Q: The target is a phage protein from Enterobacterales, with this sequence: MTPLMYERVRDMMVTQVLPATVITQPRYWRDTKQPKAAFVVFSPSGGSAIRKDLGSEYMVKVDVIGPKDSDSVADEIANLILSFVQDNPMPNDCIGHIENVGGFPRPMLSAEGRVVYSLLFACLYGE

The starting minibinder is: SRLNRIFRRAVEELEEEGLENISEKMVRDAAKMVLANNPDLSDEEIVRKVKRKYRHYARWKRRRR

In silico complex, binder last:
């Protein structure tokens, strides 16, 4: 089965960007009840009309969710992701192009008091 | 360096083939990835892959809204 764009972005970031201690999840955040854990959640977020020629634009949302005991870890992870994408807009064969949209967003707080950054990327499938 | 030679040759060949407004940054990014994944291919084969990857990006960029 061919991975969807948000799955390709997840695999790229697990392999090339994120520390092994960061928990990644598809589609929705599911709290694992680990207060010191940080999470990154990958979900589809719309895009252009779908075309068969691999030329469609796919928007991927990447939610960085910090641990309960530190406000700065989410900053560090979000910056790591944004810096990597800026430096590597064609990171592998599966992703033809990836770029941030909207810049570095304002932080939010989850109901559990975790800092959250919702990052948005416009992505092109690789050939 | 090998990367610089591949990058410059890819830009030159794209220009010779009639592409305008080439983003040298994006050609370099494509060259970096293709070389890293295919170090044993000849420079000629790598340049062909770089140009193909860049043209795919360029077509998408022109069509974006």
């Amino acid at each position: 089965m061919t991975p969807l764009m948000y799955e390709r972005v997840r695999d790229m970031m697990v392999t090339q960007v994120l520390p092994a201690t960061v928990i990644t999840q598809p589609r929705y955040w599911r709290d694992t009840k680990q207060p010191k854990a940080a999470f990154v959640v990958f979900s589809p977020s719309g895009g252009s009309a779908i075309r068969k020629d691999l030329g469609s634009e796919y928007m991927v949302k990447v939610d960085v969710i910090g641990p309960k005991d530190s406000d700065s870890v989410a900053d560090e992870i979000a910056n790591l992701i944004l810096s990597f994408v800026q430096d590597n807009p064609m990171p592998n064969d599966c992703i033809g192009h990836i770029e941030n949209v909207g810049g570095f967003p304002r932080p939010m707080l989850s109901a559990e008091g975790r800092v959250v950054y919702s990052l948005l990327f416009a992505c092109l499938y690789g050939e | 360096s090998r990367l610089n030679r591949i990058f410059r040759r890819a830009v030159e060949e794209l220009e010779e083939e009639g592409l305008e407004n080439i983003s040298e940054k994006m050609v370099r990014d494509a060259a970096k990835m293709v070389l890293a994944n295919n170090p044993d291919l000849s420079d000629e084969e790598i340049v062909r892959k770089v140009k193909r990857k860049y043209r795919h990006y360029a077509r998408w960029k022109r069509r974006r809204r």

A: All structures and binding effects here are computed, not measured.

Q: The first trial makes Lys25Glu and His56Arg in the binder. What happens?

A: Lys25 grazes target Gln86 and Pro89, while His56 rests against target Leu54, Leu124 and Glu127, hydrogen-bonding to Glu127 and the Tyr125 backbone. The pair is expected to reduce affinity and is dropped. No reliable bound structure emerges, and neither substitution can be singled out.

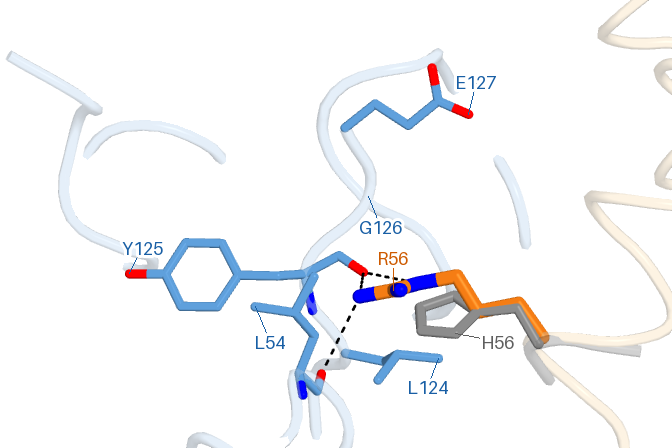
His56Arg near target Leu54, Leu124 and Glu127, with the old side chain gray, the new one orange and target residues blue. Throughout, dashed lines are the polar contacts of just the one model drawn; the text follows the consensus of the predictions, so the two can differ.

Q: What about Met33Leu, in the binder's second helix?

A: Met33 lies against target Asn92. Affinity is expected to stay about the same, so the starting design remains the incumbent. Leucine keeps that contact, and a new hydrogen bond from binder Asn37 to target Asp93 may offset one lost between binder Lys32 and the target's Asp87 backbone.

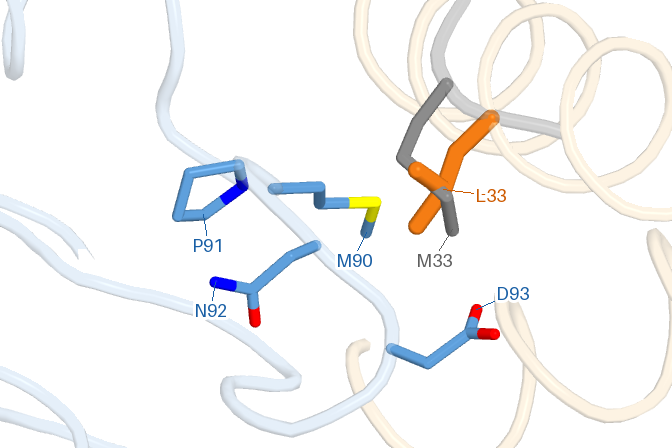
Met33Leu beside target Met90, Pro91, Asn92 and Asp93.

Q: And Met33Phe, replacing the same methionine against target Asn92?

A: That is expected to reduce affinity, so methionine stays. The binder cannot be placed with confidence, but a rigid ring may fit this target loop less easily than methionine or leucine does.

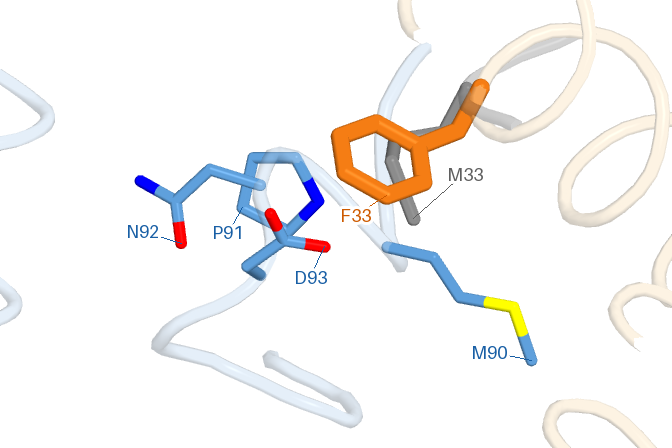
Met33Phe beside the target loop from Met90 to Asp93.

Q: How do Asp29Ser and Met33Gly fare together?

A: The old residues touch target Pro89 and Asn92, respectively. This pair is expected to enhance affinity and becomes the incumbent. Ser29 keeps the Pro89 contact and hydrogen-bonds to the target's Met90 backbone, while Gly33 only skims the loop. Binder Lys25 and Asn37 gain bonds to the target backbone, though links to target Asp87 and Glu127 are lost. Smaller residues may let the helix settle closer, but their separate contributions are unknown.

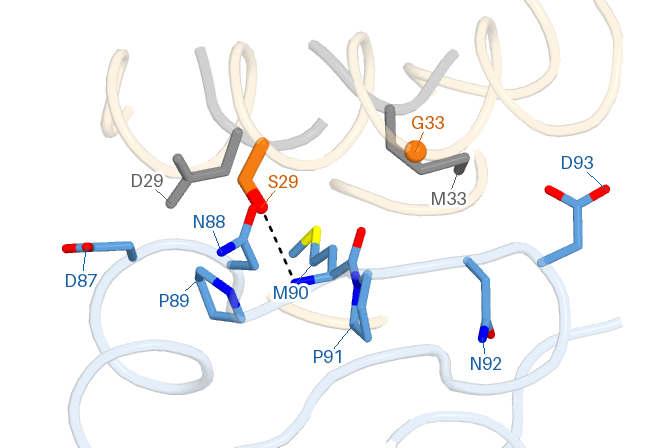
Asp29Ser and Met33Gly along target residues Asp87 to Asp93.

Q: What does Lys53Leu do in the binder's third helix?

A: Lys53 contacts target Met90 and Gly96 and hydrogen-bonds to the backbone of Asn92 and Ile95. Leucine is expected to reduce affinity sharply and is not kept. It touches only target Asp93, so losing lysine's hold on the loop may outweigh the contacts gained elsewhere.

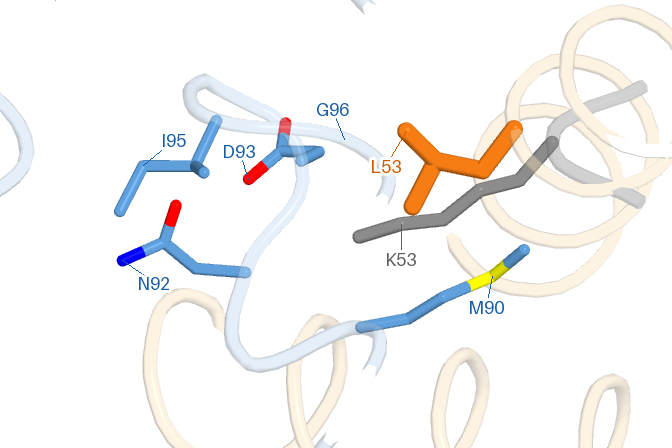
Lys53Leu with target Met90, Asp93 and Gly96.

Q: And Trp60Ile with Arg64Lys?

A: Trp60 covers target Glu57, His97 and Leu124, and Arg64 forms salt bridges with target Glu57 and Glu99. Greatly reduced affinity is expected, and the incumbent stands. Ile60 reaches only Leu124, and Lys64 makes no lasting contact. Isoleucine is probably too small to span these strands, although this trial cannot separate the two effects.

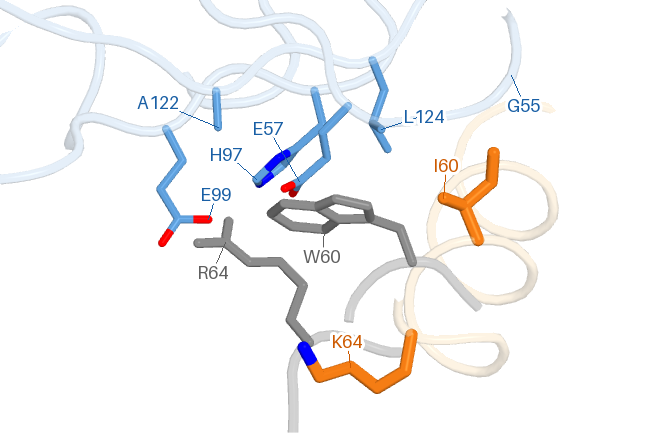
Trp60Ile and Arg64Lys facing target Glu57, His97, Glu99 and Leu124.

Q: What if His56Arg is made alone?

A: In the incumbent, His56 touches just target Leu124. Little change in affinity is expected, so histidine stays. Arginine keeps that contact and bonds to the backbone of target Leu54 and Tyr125, while binder Lys25 and Arg52 lose contacts. This points toward Lys25Glu as the first trial's problem, though the surrounding design differs.

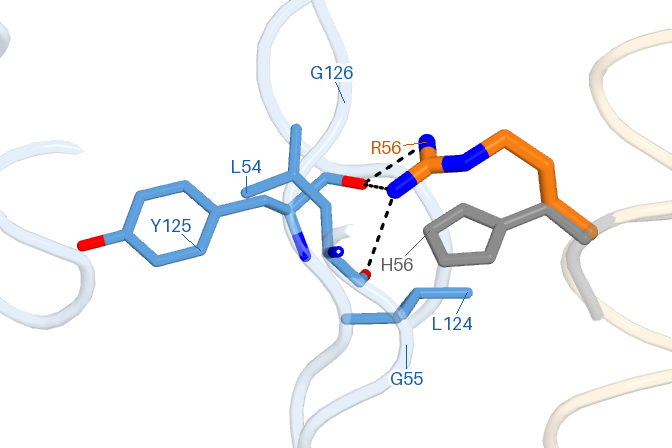
His56Arg with target Leu54, Leu124 and Tyr125.

Q: How about Lys32Asn?

A: Lys32 now hydrogen-bonds to target Asn88. The substitution is expected to leave affinity roughly unchanged and is not adopted. Asparagine scarcely reaches Asn88, suggesting that the bond contributes little.

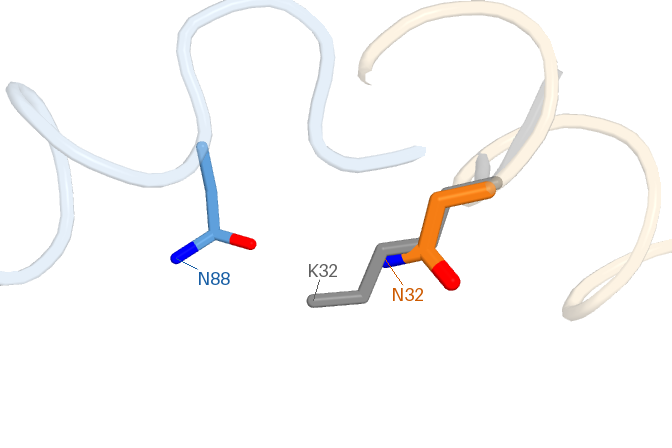
Lys32Asn beside target Asn88.

Q: And Arg64Lys by itself, where arginine pairs with target Glu57 and Glu99?

A: Predicted affinity holds about level, and the incumbent keeps arginine. Lysine makes both salt bridges, so either positive side chain seems to serve. That implicates Trp60Ile in the earlier double substitution's loss.

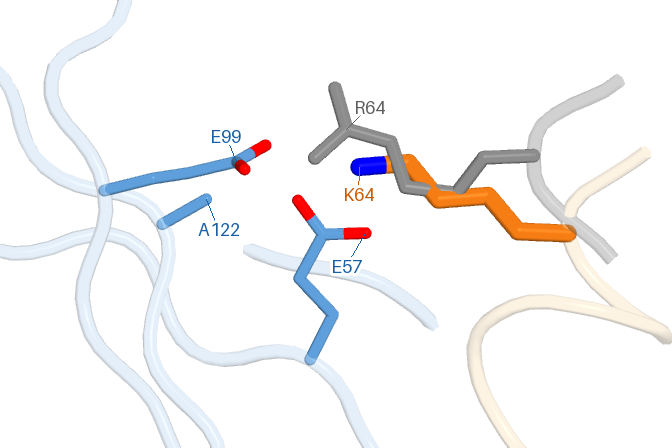
Arg64Lys facing target Glu57 and Glu99.

Q: What about Lys32Val, replacing the lysine bonded to target Asn88?

A: It is expected to reduce affinity greatly and is discarded. There is no dependable pose to explain why. Since asparagine is tolerated, the missing bond is an unlikely cause; valine's branched, nonpolar side chain may suit this helical site poorly.

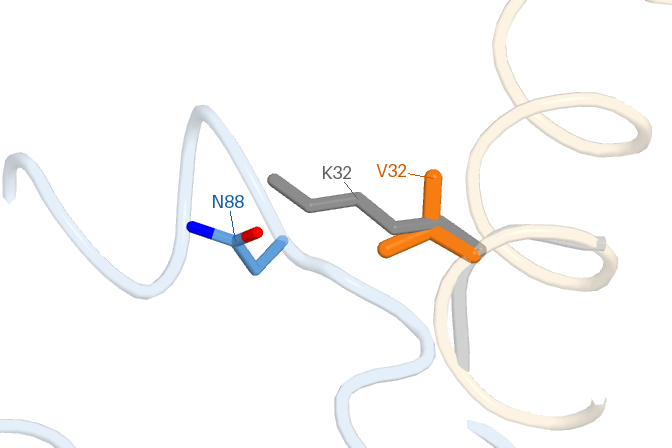
Lys32Val laid onto the earlier design's pose, beside target Asn88.

Q: What comes of Ser29Ile with Gly33Val?

A: Ser29 touches target Pro89 and bonds to the Met90 backbone, while Gly33 brushes the same loop. A large reduction in affinity is expected, so neither is kept. Ile29 meets target Pro89 and Met90, and Val33 meets Asn92, but the hydrogen bonds from binder positions 25, 29 and 32 disappear. Added bulk may hold the helix away from its polar partners.

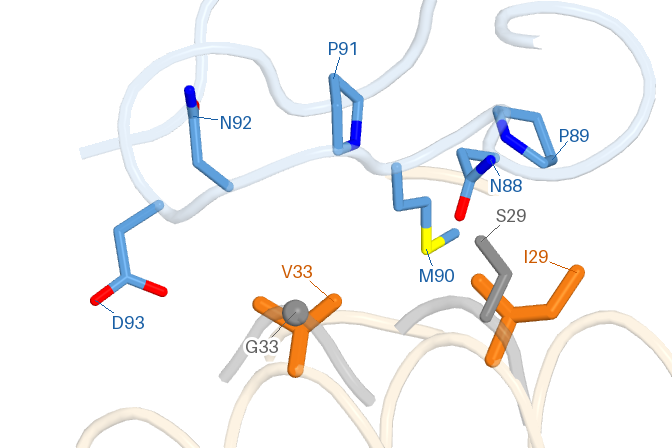
Ser29Ile and Gly33Val along target residues Asn88 to Asp93.

Q: And Lys53Phe, where lysine lies against target Met90 and Gly96 and bonds to the loop backbone?

A: Phenylalanine is expected to reduce affinity steeply, leaving the incumbent in place. The bound arrangement is uncertain, but the ring may be too large for this site.

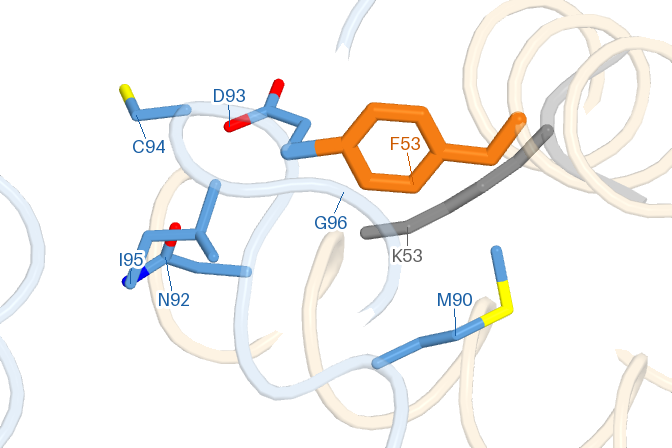
Lys53Phe among target Met90, Asn92, Ile95 and Gly96.

Q: What happens with Val34Arg and Tyr57Asn?

A: Val34 lightly touches target Asp93, and Tyr57 sits against target Met90 and His97. Together they are expected to reduce affinity severely and are set aside. No trustworthy pose results. Lost aromatic packing is a plausible cause, but the arginine could also contribute.

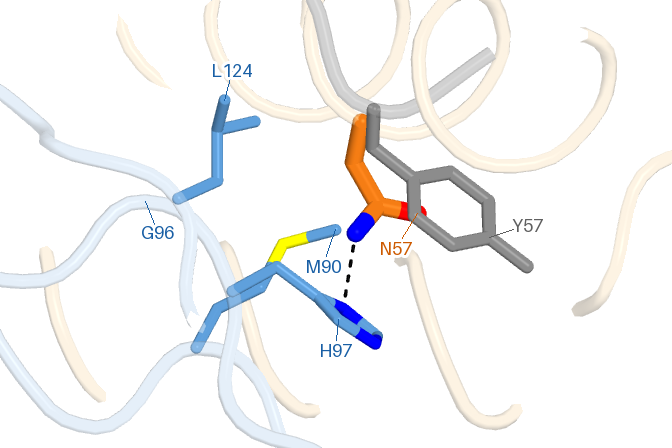
Tyr57Asn with target Met90, Gly96, His97 and Leu124.

Q: How about Gly33Tyr with Asn37His?

A: Gly33 skims the target loop, where binder Asn37 contacts Asn92 and Asp93 and bonds to the latter's backbone. Expected affinity falls a long way, and the incumbent stays. The new contacts are unclear. Tyrosine may crowd the loop, as suspected for phenylalanine here, though histidine's share is unknown.

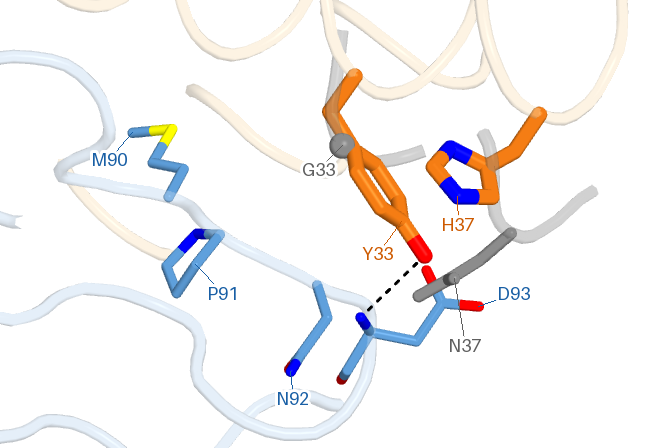
Gly33Tyr and Asn37His beside target residues Met90 to Asp93.

Q: What if Lys53Phe comes with Ala30Met?

A: Ala30 just reaches target Met90, which Lys53 also contacts as it grips the loop. The combination is expected to reduce affinity strongly and is dropped. Its placement is unresolved, and methionine apparently fails to compensate for phenylalanine.

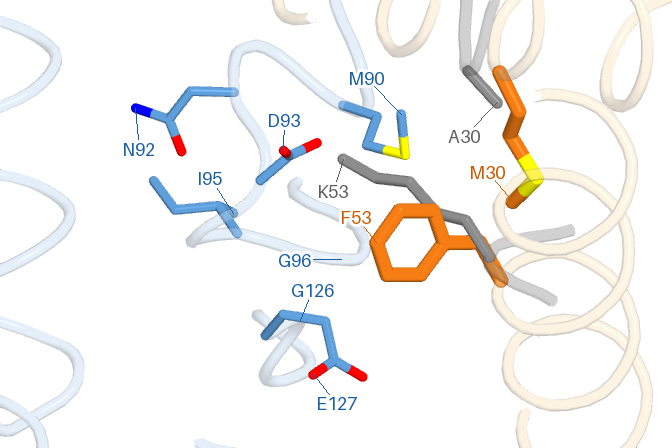
Lys53Phe and Ala30Met near target Met90, Asp93 and Gly96.

Q: And His56Ile with Arg59Gln?

A: His56 leans on target Leu124, while Arg59 has no stable partner. These substitutions are expected to enhance affinity, and both enter the incumbent. Ile56 rests against target Leu54, and Gln59 also lacks a steady contact. A nonpolar side chain may suit the target's leucines, but the contacts do not establish which substitution helps.

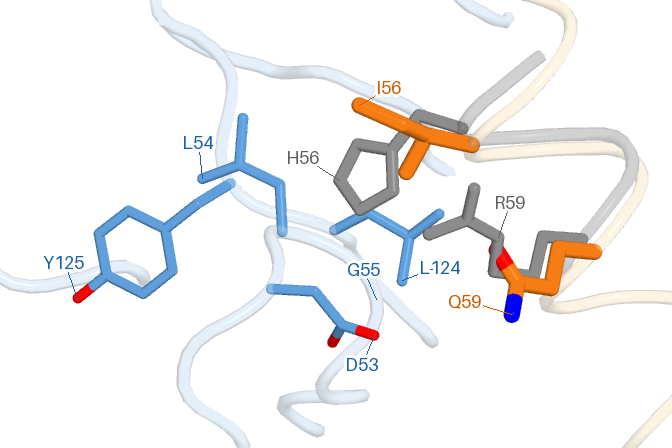
His56Ile and Arg59Gln near target Asp53, Leu54 and Leu124.

Q: What does Lys53Ile do?

A: Lys53 still touches target Met90 and Gly96 and bonds to the Asn92 and Ile95 backbone. Isoleucine is expected to enhance affinity and is carried forward. It gives up those bonds but contacts Met90, Asp93 and Gly96. Binder Ala30 gains packing with Met90, and binder Lys49 a salt bridge with Asp93. Both gains also appear with leucine, so the likelier distinction is that isoleucine's shape preserves contact with Met90 and Gly96. The intervening changes at binder positions 56 and 59 could matter too.

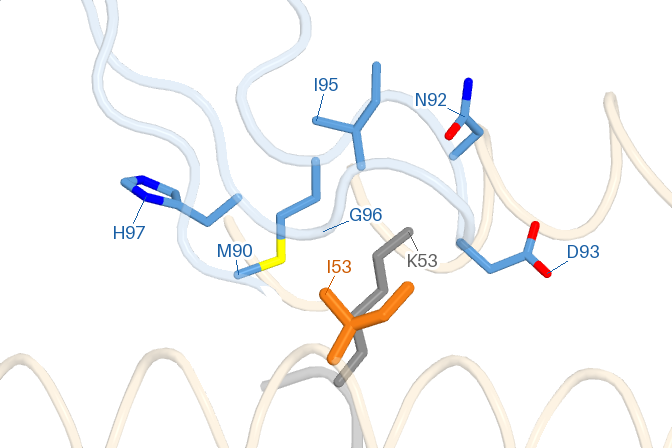
Lys53Ile among target Met90, Asp93 and Gly96.

Q: Which design is best overall?

A: The one carrying Asp29Ser, Met33Gly, Lys53Ile, His56Ile and Arg59Gln. Together these are expected to enhance affinity greatly over the start, and the interface is predicted with confidence.

Its sequence is: SRLNRIFRRAVEELEEEGLENISEKMVRSAAKGVLANNPDLSDEEIVRKVKRIYRIYAQWKRRRR

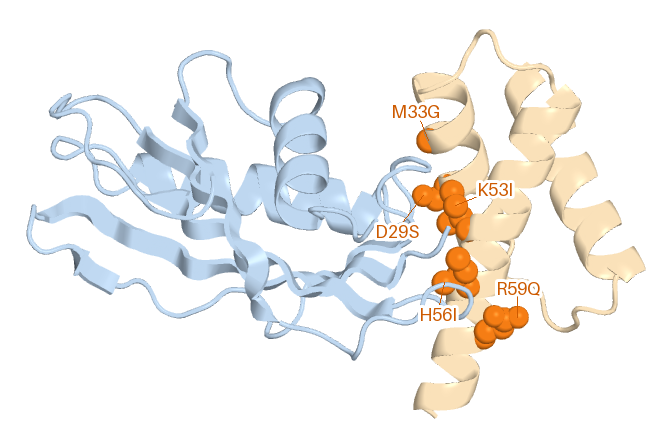
The final complex, with the target pale blue, the binder pale orange and side chains that differ from the start as orange spheres.

Q: What does this target want from a binder?

A: The predictions favor nonpolar packing around target Met90, supplied by binder Met26, Ala30, Ile53 and Tyr57. Shape appears to matter at binder position 53, where isoleucine is favored and leucine and phenylalanine are not. Along the same target loop, they favor the binder's small Ser29 and Gly33 as a pair, with polar Lys32, Asn37, Asn38 and Lys49 meeting target Asn88, Asn92 and Asp93.

Across the target's strands, they favor the broad ring of binder Trp60 over target Glu57 and Leu124, and a positive charge at binder position 64 near Glu57. Binder Ile56, favored together with Gln59, ends up against target Tyr125 and Gly126.

In the binder, the predictions argue against aromatic rings at 33, valine at 32 and a smaller side chain at 60. Less certainly, because the evidence comes from paired substitutions, they also disfavor enlarging 29 and 33 together, placing glutamate at 25 and removing the ring at 57.